The target was immunity protein 22 of a Pseudomonas polymorphic toxin system, or possibly one domain of it.

Target sequence: MGSNKIVSIWTANTNWEPSTLRDVMSPEHSDDGDFLGSEFSEAFSLGFIDDDTVEADKIEPTNSLIDAIDGCSYDFDIASDMKNKNTPLTEAPIDTIVAIYDYSFSGTPKTTKIRNNLFTYRGRFEYQ

The starting design, a 70-residue minibinder: ERERILALAERFGLPLEPTRRAALRSADFTPIMYARPAGSTDLADFRAVDAAEAERLLEEGTHEFRVRLQ

Modelled complex:
């Protein structure tokens, strides 16, 4: 019930197949099972991320973060918070959503390249 | 409440829509019914409703519904 349930959101406009996104989001582990990171987590300097908290997918192109979150866990609750915060439309269409639940991203870097495609941090939102 | 929501979804032919996470964990989900006024196109207008309110609104026919498995 607390206001501390949050999700951090990133977006991109890529030409990727879903399998490419899956590879970018896939964590690597050593032979001993130690977390080595994913391309995504390295690009944003996230450190350790629990895979169970990550939802990422290709979506139908849109300029609306509310449309982009459709289908994610707690999507309508997140959408309400996006509206309450007057979340702006994106400047260019997005076709990729990345959500990491219960993780508060610092906001830096806001934008970085992964395989020559820009990913942009869009904010943190409450979902309870 | 869970059983009432599921019964209403069956009775009114509402699809049960797993979120991306729930689809990976199908044995551990909570159904939540969301309603918004008919005619709205804003996803942010969906609000969670309990089974009693859902039943009233379904019978009135004034709302659109989504059932999320979360």
């Amino acid at each position: 019930m607390g206001s501390n349930k949050i999700v951090s959101i990133w977006t991109a406009n890529t030409n990727w197949e879903p399998s490419t996104l899956r590879d970018v989001m896939s964590p690597e582990h050593s032979d001993d099972g130690d977390f080595l990171g994913s391309e995504f987590s390295e690009a944003f300097s996230l450190g350790f991320i629990d895979d169970d908290t990550v939802e990422a997918d290709k979506i139908e192109p849109t300029n609306s973060l509310i449309d982009a979150i459709d289908g994610c866990s707690y999507d309508f609750d997140i959408a309400s918070d996006m509206k309450n915060k007057n979340t702006p439309l994106t400047e260019a269409p997005i076709d990729t959503i990345v959500a990491i639940y219960d993780y508060s991203f610092s906001g830096t870097p806001k934008t970085t390249k992964i395989r020559n495609n820009l990913f942009t941090y869009r904010g943190r939102f409450e979902y309870q | 409440e869970r059983e009432r929501i599921l019964a209403l979804a069956e009775r009114f032919g509402l699809p049960l829509e797993p979120t991306r996470r729930a689809a990976l964990r199908s044995a551990d989900f909570t159904p939540i019914m969301y309603a918004r006024p008919a005619g709205s196109t804003d996803l942010a207008d969906f609000r969670a409703v309990d089974a009693a309110e859902a039943e009233r609104l379904l019978e009135e026919g004034t709302h659109e519904f989504r059932v999320r498995l979360q």

Binder residues Thr19, Arg20 and Arg21 lay along the target's acidic Asp52–Asp57 stretch and its Gly71–Ser73 loop. The binder's Tyr34, Leu43, Phe46, Arg66 and Arg68 surrounded target Phe76, its Asp42 and Asp45 paired with target Lys83, and its Gln70 met target Tyr74. All structures and effects on binding were computed from predicted interfaces, and none was measured.

## Variant 1: R66Q

The prediction for R66Q was a neutral change. Glutamine lay against target Phe76 as arginine had, suggesting that this position on the binder's second strand did not need a positive charge.

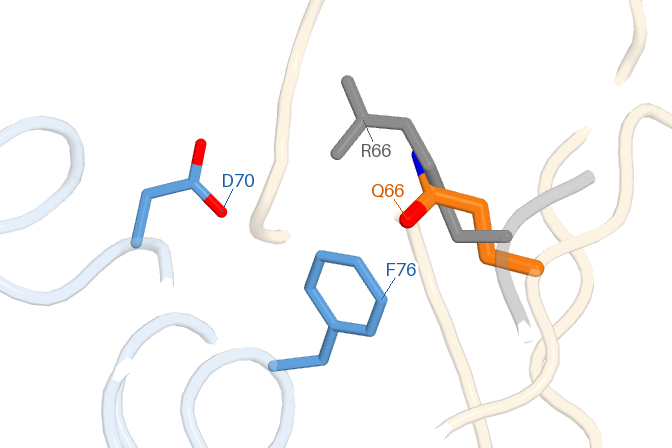
R66Q near target Asp70 and Phe76, with the old side chain gray, the new one orange and target residues blue. Here and below, any dashes link polar atoms that lie close in one sampled model; the discussion ignores those that don't recur across predictions.

## Variant 2: A44S/R68Q

With A44S/R68Q, binding was expected to decrease relative to the running best, still the starting design. Binder Ala44 had rested on target Ala79 and Lys83, while Arg68 had formed salt bridges with target Asp70 and Asp75. The variant could not be placed reliably. Losing the charge was a plausible cause, but the edits were not separated.

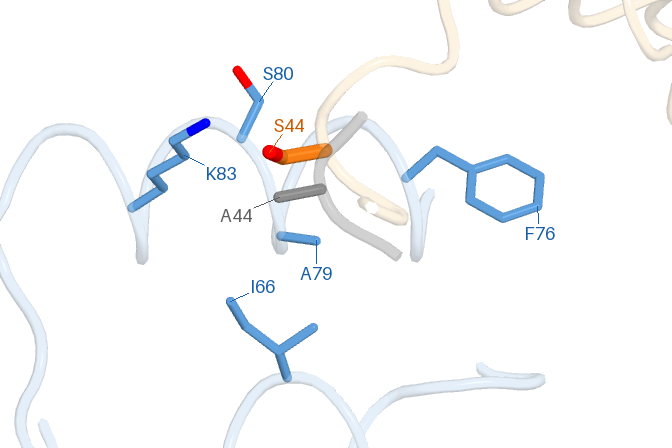
A44S with target Phe76, Ala79, Ser80 and Lys83.

## Variant 3: R20Q

R20Q yielded a binder predicted to match the running best. In the binder's second helix, Arg20 had paired with target Asp57 and made a backbone hydrogen bond with Gly71. Glutamine instead touched target Glu55 and hydrogen-bonded to the Ala56 backbone, which may have compensated.

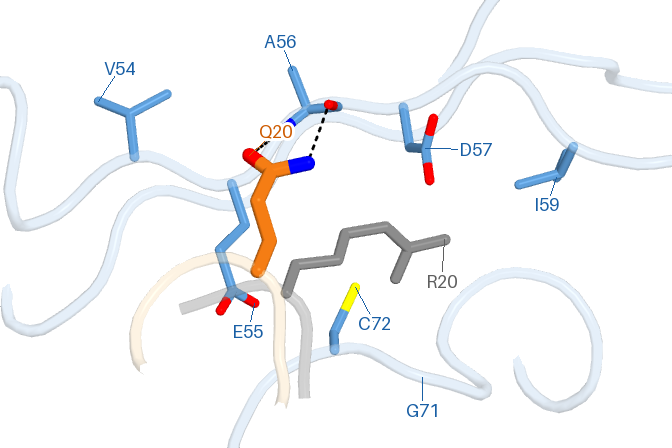
R20Q with target Glu55, Ala56, Asp57 and Gly71.

## Variant 4: Y34H

Y34H left modelled binding about the same. On the binder's first strand, histidine kept a ring against target Phe76 but lost tyrosine's hydrogen bond to Asp77. Elsewhere, binder Arg20 reached target Cys72 and binder Arg66 paired with target Asp70, possibly offsetting that loss.

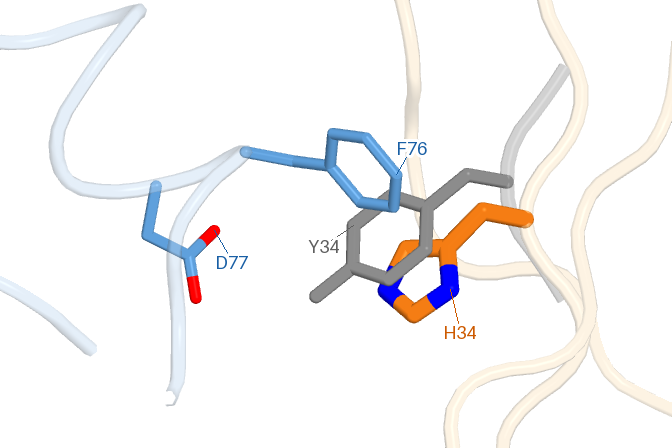
Y34H beside target Phe76 and Asp77.

## Variant 5: Y34R

Y34R was a predicted setback. No dependable pose emerged to show what replaced tyrosine's contacts with target Phe76 and Asp77. Since histidine had been tolerated, a flat ring probably suited this position better than a flexible, charged chain.

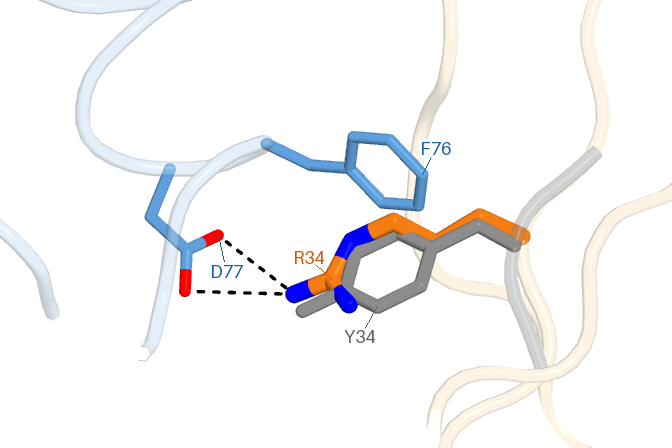
Y34R beside target Phe76 and Asp77.

## Variant 6: L24Q

With L24Q, binding was expected to increase, and this variant became the running best. Neither side chain at this second-helix position touched the target consistently. Binder Arg20 gained contact with target Cys72, but any benefit of the polar glutamine was presumably indirect.

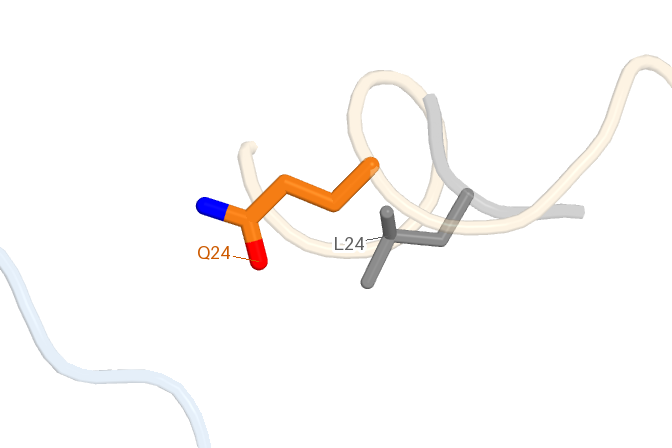
L24Q, with no target residue close enough to draw.

## Variant 7: R66N

R66N yielded a tighter predicted binder and joined L24Q in the running best. The shorter, neutral asparagine still touched target Phe76. Farther away, binder Arg21 traded a backbone hydrogen bond with target Glu55 for a salt bridge and bonded to the Val54 backbone, while binder Arg20 left target Cys72. Since glutamine had made no difference earlier, shortness may have mattered more than removing the charge.

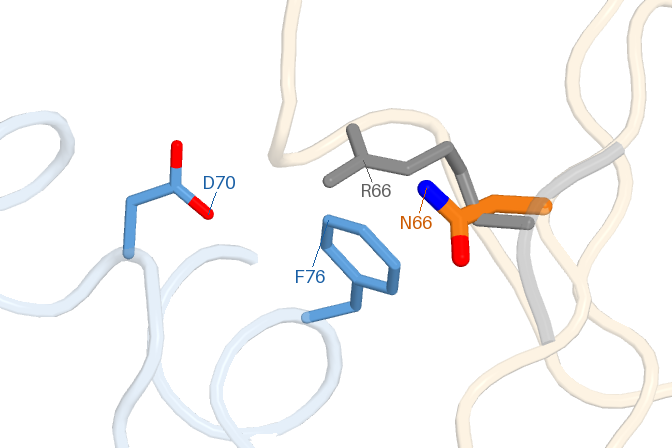
R66N near target Asp70 and Phe76.

## Variant 8: F46M

Computed binding was essentially unaffected by F46M, which was not kept. Methionine took over this binder loop residue's contact with target Phe76, suggesting that a nonpolar side chain sufficed without a ring.

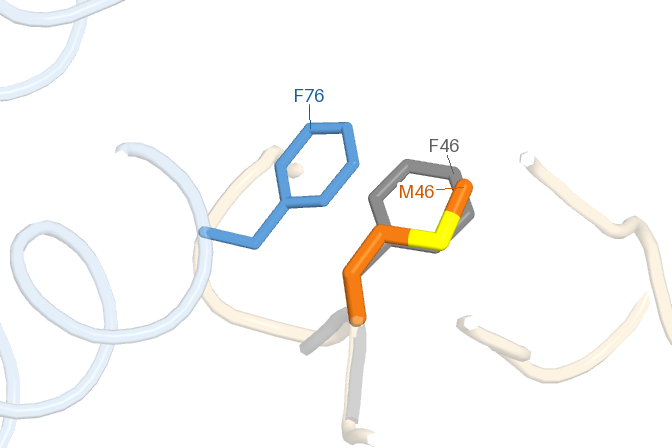
F46M beside target Phe76.

## Variant 9: A22E/R68K

A22E/R68K was a large predicted setback. Lysine kept arginine's contacts with target Asp75 and Phe76 but lost the salt bridge to Asp70. Position 22, in the binder's second helix, made no lasting contact as either residue, though neighboring Arg21 lost its pairing with target Glu55. Either edit could have contributed.

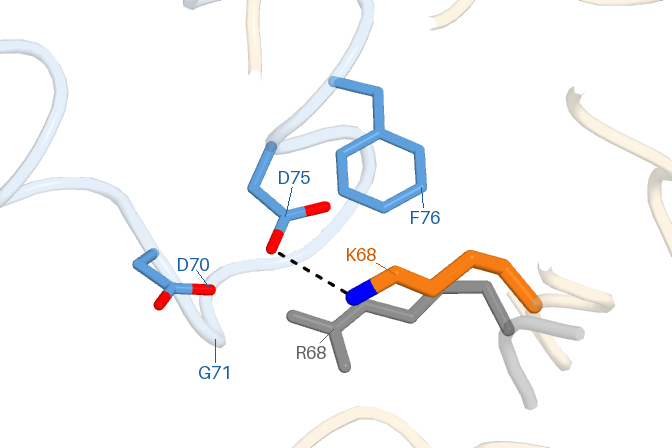
R68K with target Asp70, Gly71, Asp75 and Phe76.

## Variant 10: A27D/L43Q

With A27D/L43Q, binding was expected to increase, and both loop edits entered the running best. Binder Leu43 had packed against target Ile66, Asp70 and Phe76. Glutamine gave up Ile66, kept Phe76 and hydrogen-bonded to Asp70, a reasonable chemical match beside a carboxylate. Binder position 27 had no regular contact before or after, while binder Ile32 gained one with target Tyr74. Neither edit was tested alone, so neither could take the credit.

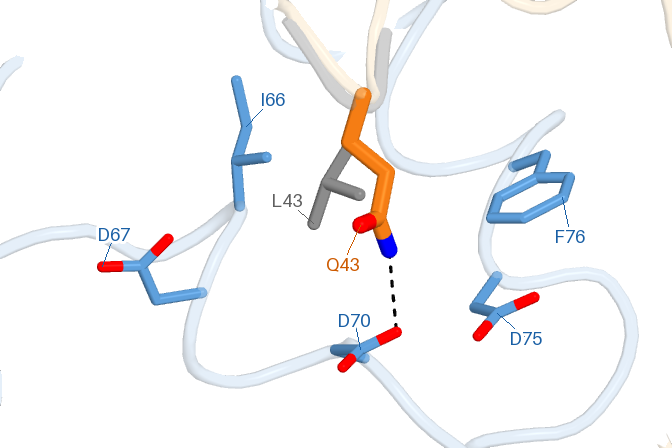
L43Q with target Ile66, Asp70, Asp75 and Phe76.

## Variant 11: T19S/A22E

T19S/A22E yielded a much looser predicted binder. Thr19, in a binder loop, had sat against target Cys72 and Ser73, whereas serine only grazed them and Gly71. Binder Glu22 again found no stable partner. Binder Arg21 lost its hydrogen bond to the target's Asp52 backbone, although binder Gln70 gained contact with target Ser73.

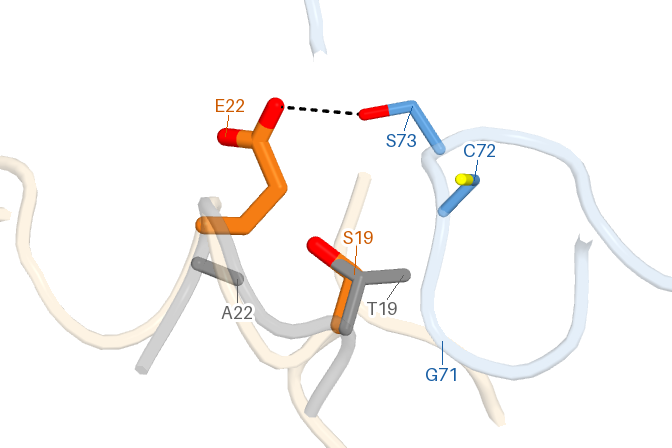
T19S/A22E with target Gly71, Cys72 and Ser73.

## Variant 12: R68Y/Q70N

Modelled binding was greatly diminished by R68Y/Q70N, and the pose became uncertain. Tyrosine could not reproduce binder Arg68's salt bridges to target Asp70 and Asp75. Asparagine may also have been too short to reach the target's Tyr74 backbone as binder Gln70 had. Their separate effects remained unknown.

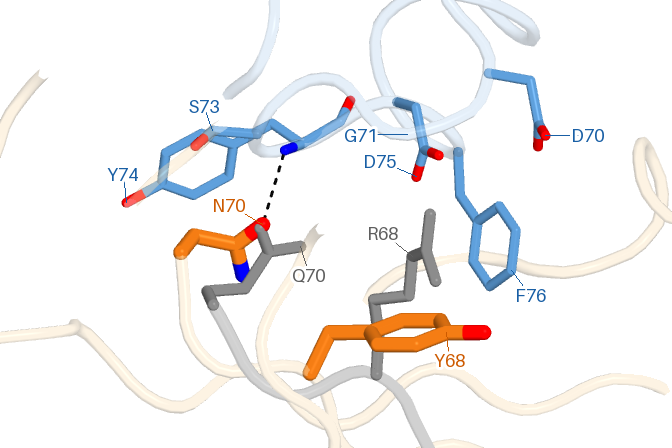
R68Y/Q70N with target Asp70, Tyr74, Asp75 and Phe76.

## Variant 13: T19S/R68K

The prediction for T19S/R68K was a setback. Binder Ser19 only brushed the target's Gly71–Ser73 loop, and binder Lys68 paired with target Asp75 but not Asp70. Binder Gln43 also lost its hydrogen bond to that Asp70, so two seemingly conservative edits had thinned different parts of the interface.

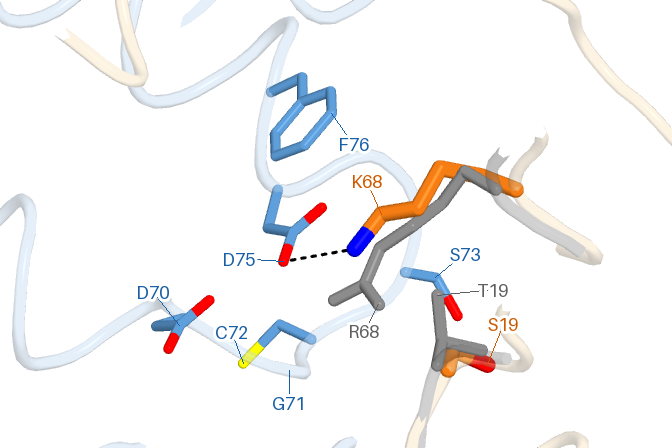
T19S/R68K with target Asp70, Cys72, Ser73 and Asp75.

## Variant 14: A22E

With A22E alone, binding was expected to fall far below the running best. Neither residue held a target contact, and the loss of binder Arg68's packing on target Phe76 explained little. Glutamate may have been repelled by the acidic stretch facing this helix, or may have distracted the binder's neighboring arginines.

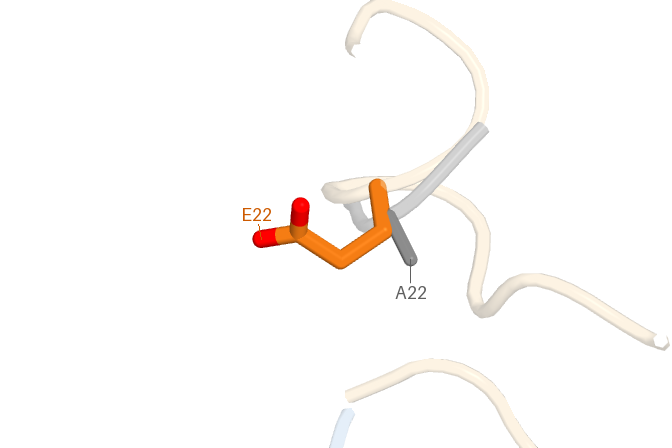
A22E, with no target residue near enough to show.

## Variant 15: T19S/A23I

T19S/A23I yielded a looser predicted binder. Serine again made only glancing contact with the target loop, and binder position 23, in the second helix, had no persistent contact as alanine or isoleucine. Binder Arg20 switched from target Asp57 to Asp70, while binder Arg21 picked up target Asp57 and released the Asp52 backbone. The new salt bridges apparently did not make up for the losses.

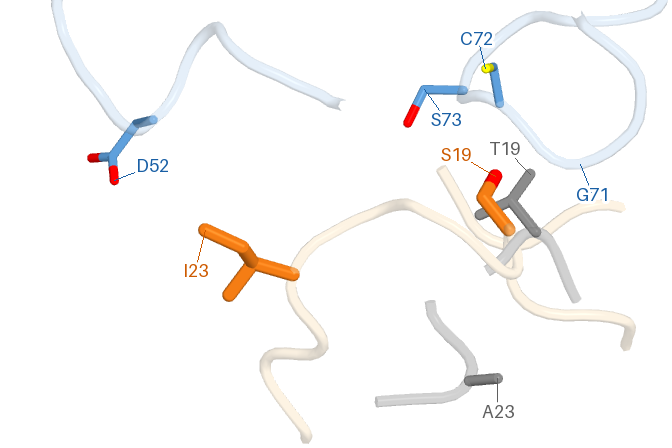
T19S/A23I with target Asp52, Gly71, Cys72 and Ser73.

## Variant 16: A22E/A23I

Computed binding dropped sharply with A22E/A23I. Neither position engaged the target steadily, but binder Arg21 lost its contacts with target Val54 and Glu55, while binder Arg25 touched target Asp52. A22E alone had produced a similarly large drop, so isoleucine's own effect stayed unclear.

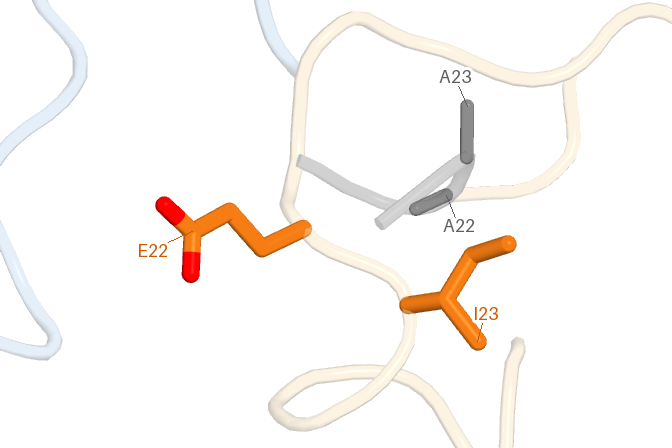
A22E/A23I, with the old binder laid onto the new pose and no target residue in range.

## Variant 17: T19S

T19S alone was a large predicted setback. Serine kept the hydroxyl but lacked threonine's methyl group, which probably supplied the snug fit against target Cys72 and Ser73. Binder Arg21 gained packing on target Asp52. The contacts did not explain why pairing T19S with R68K or A23I had cost less.

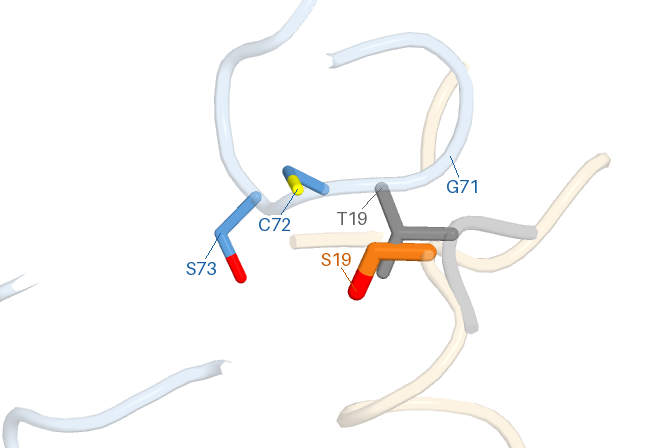
T19S with target Gly71, Cys72 and Ser73.

## Variant 18: R68K

With R68K alone, binding was expected to decrease. Lysine retained target Asp75 and Phe76, but both it and binder Gln43 lost their bonds to target Asp70. Charge alone seemed insufficient, probably because arginine's broad guanidinium group could span the aspartates where lysine's amine could not.

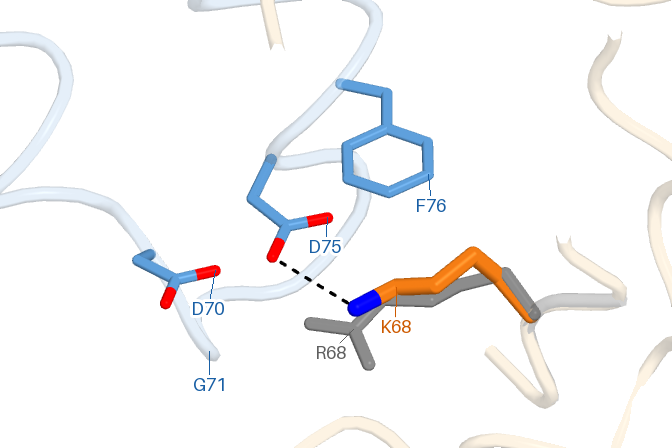
R68K with target Asp70, Gly71, Asp75 and Phe76.

## Variant 19: N66R

N66R, restoring the original residue, yielded a looser predicted binder. Arginine touched target Phe76 just as asparagine had, while binder Thr19 lost contact with target Ser73. The local contacts offered no explanation, but the reversal supported the earlier preference for asparagine.

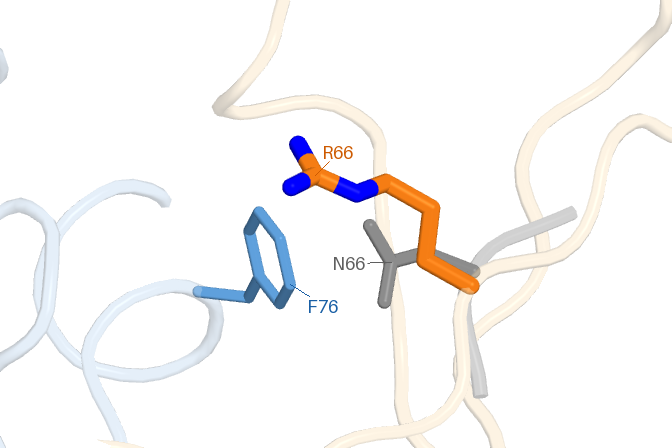
N66R beside target Phe76.

## The overall best

The best design was variant 10, carrying L24Q/A27D/L43Q/R66N. It was predicted to bind far better than the start, with a confidently modelled interface.

Final sequence: ERERILALAERFGLPLEPTRRAAQRSDDFTPIMYARPAGSTDQADFRAVDAAEAERLLEEGTHEFNVRLQ

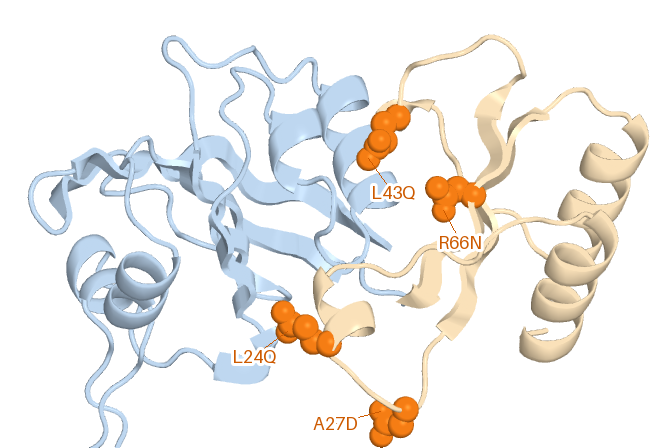
The final complex, with the target pale blue, the binder pale orange and side chains differing from the start as orange spheres.

## What the target wants

The predictions favored a binder that surrounded target Phe76 while satisfying the acidic residues beside it. In the binder, that meant arginine at 68 to span target Asp70 and Asp75, a ring at 34, phenylalanine or methionine at 46, and a short asparagine at 66. They also favored threonine at 19 against target Cys72 and Ser73, while position 20 accepted arginine or glutamine.

Away from direct contact, glutamine was favored at binder position 24. Gln43, bonding to target Asp70, was supported only together with Asp27. The binder's Arg21 on target Glu55, Gln70 on target Tyr74, and Asp42, Ala44 and Asp45 around target Lys83 also carried the modelled interface, but none was edited alone.

The predictions argued most strongly against serine at binder position 19 and glutamate at 22, even though the latter had no steady target contact. They also disfavored arginine at 34 or 66, lysine at 68, and the pairs A44S/R68Q and R68Y/Q70N.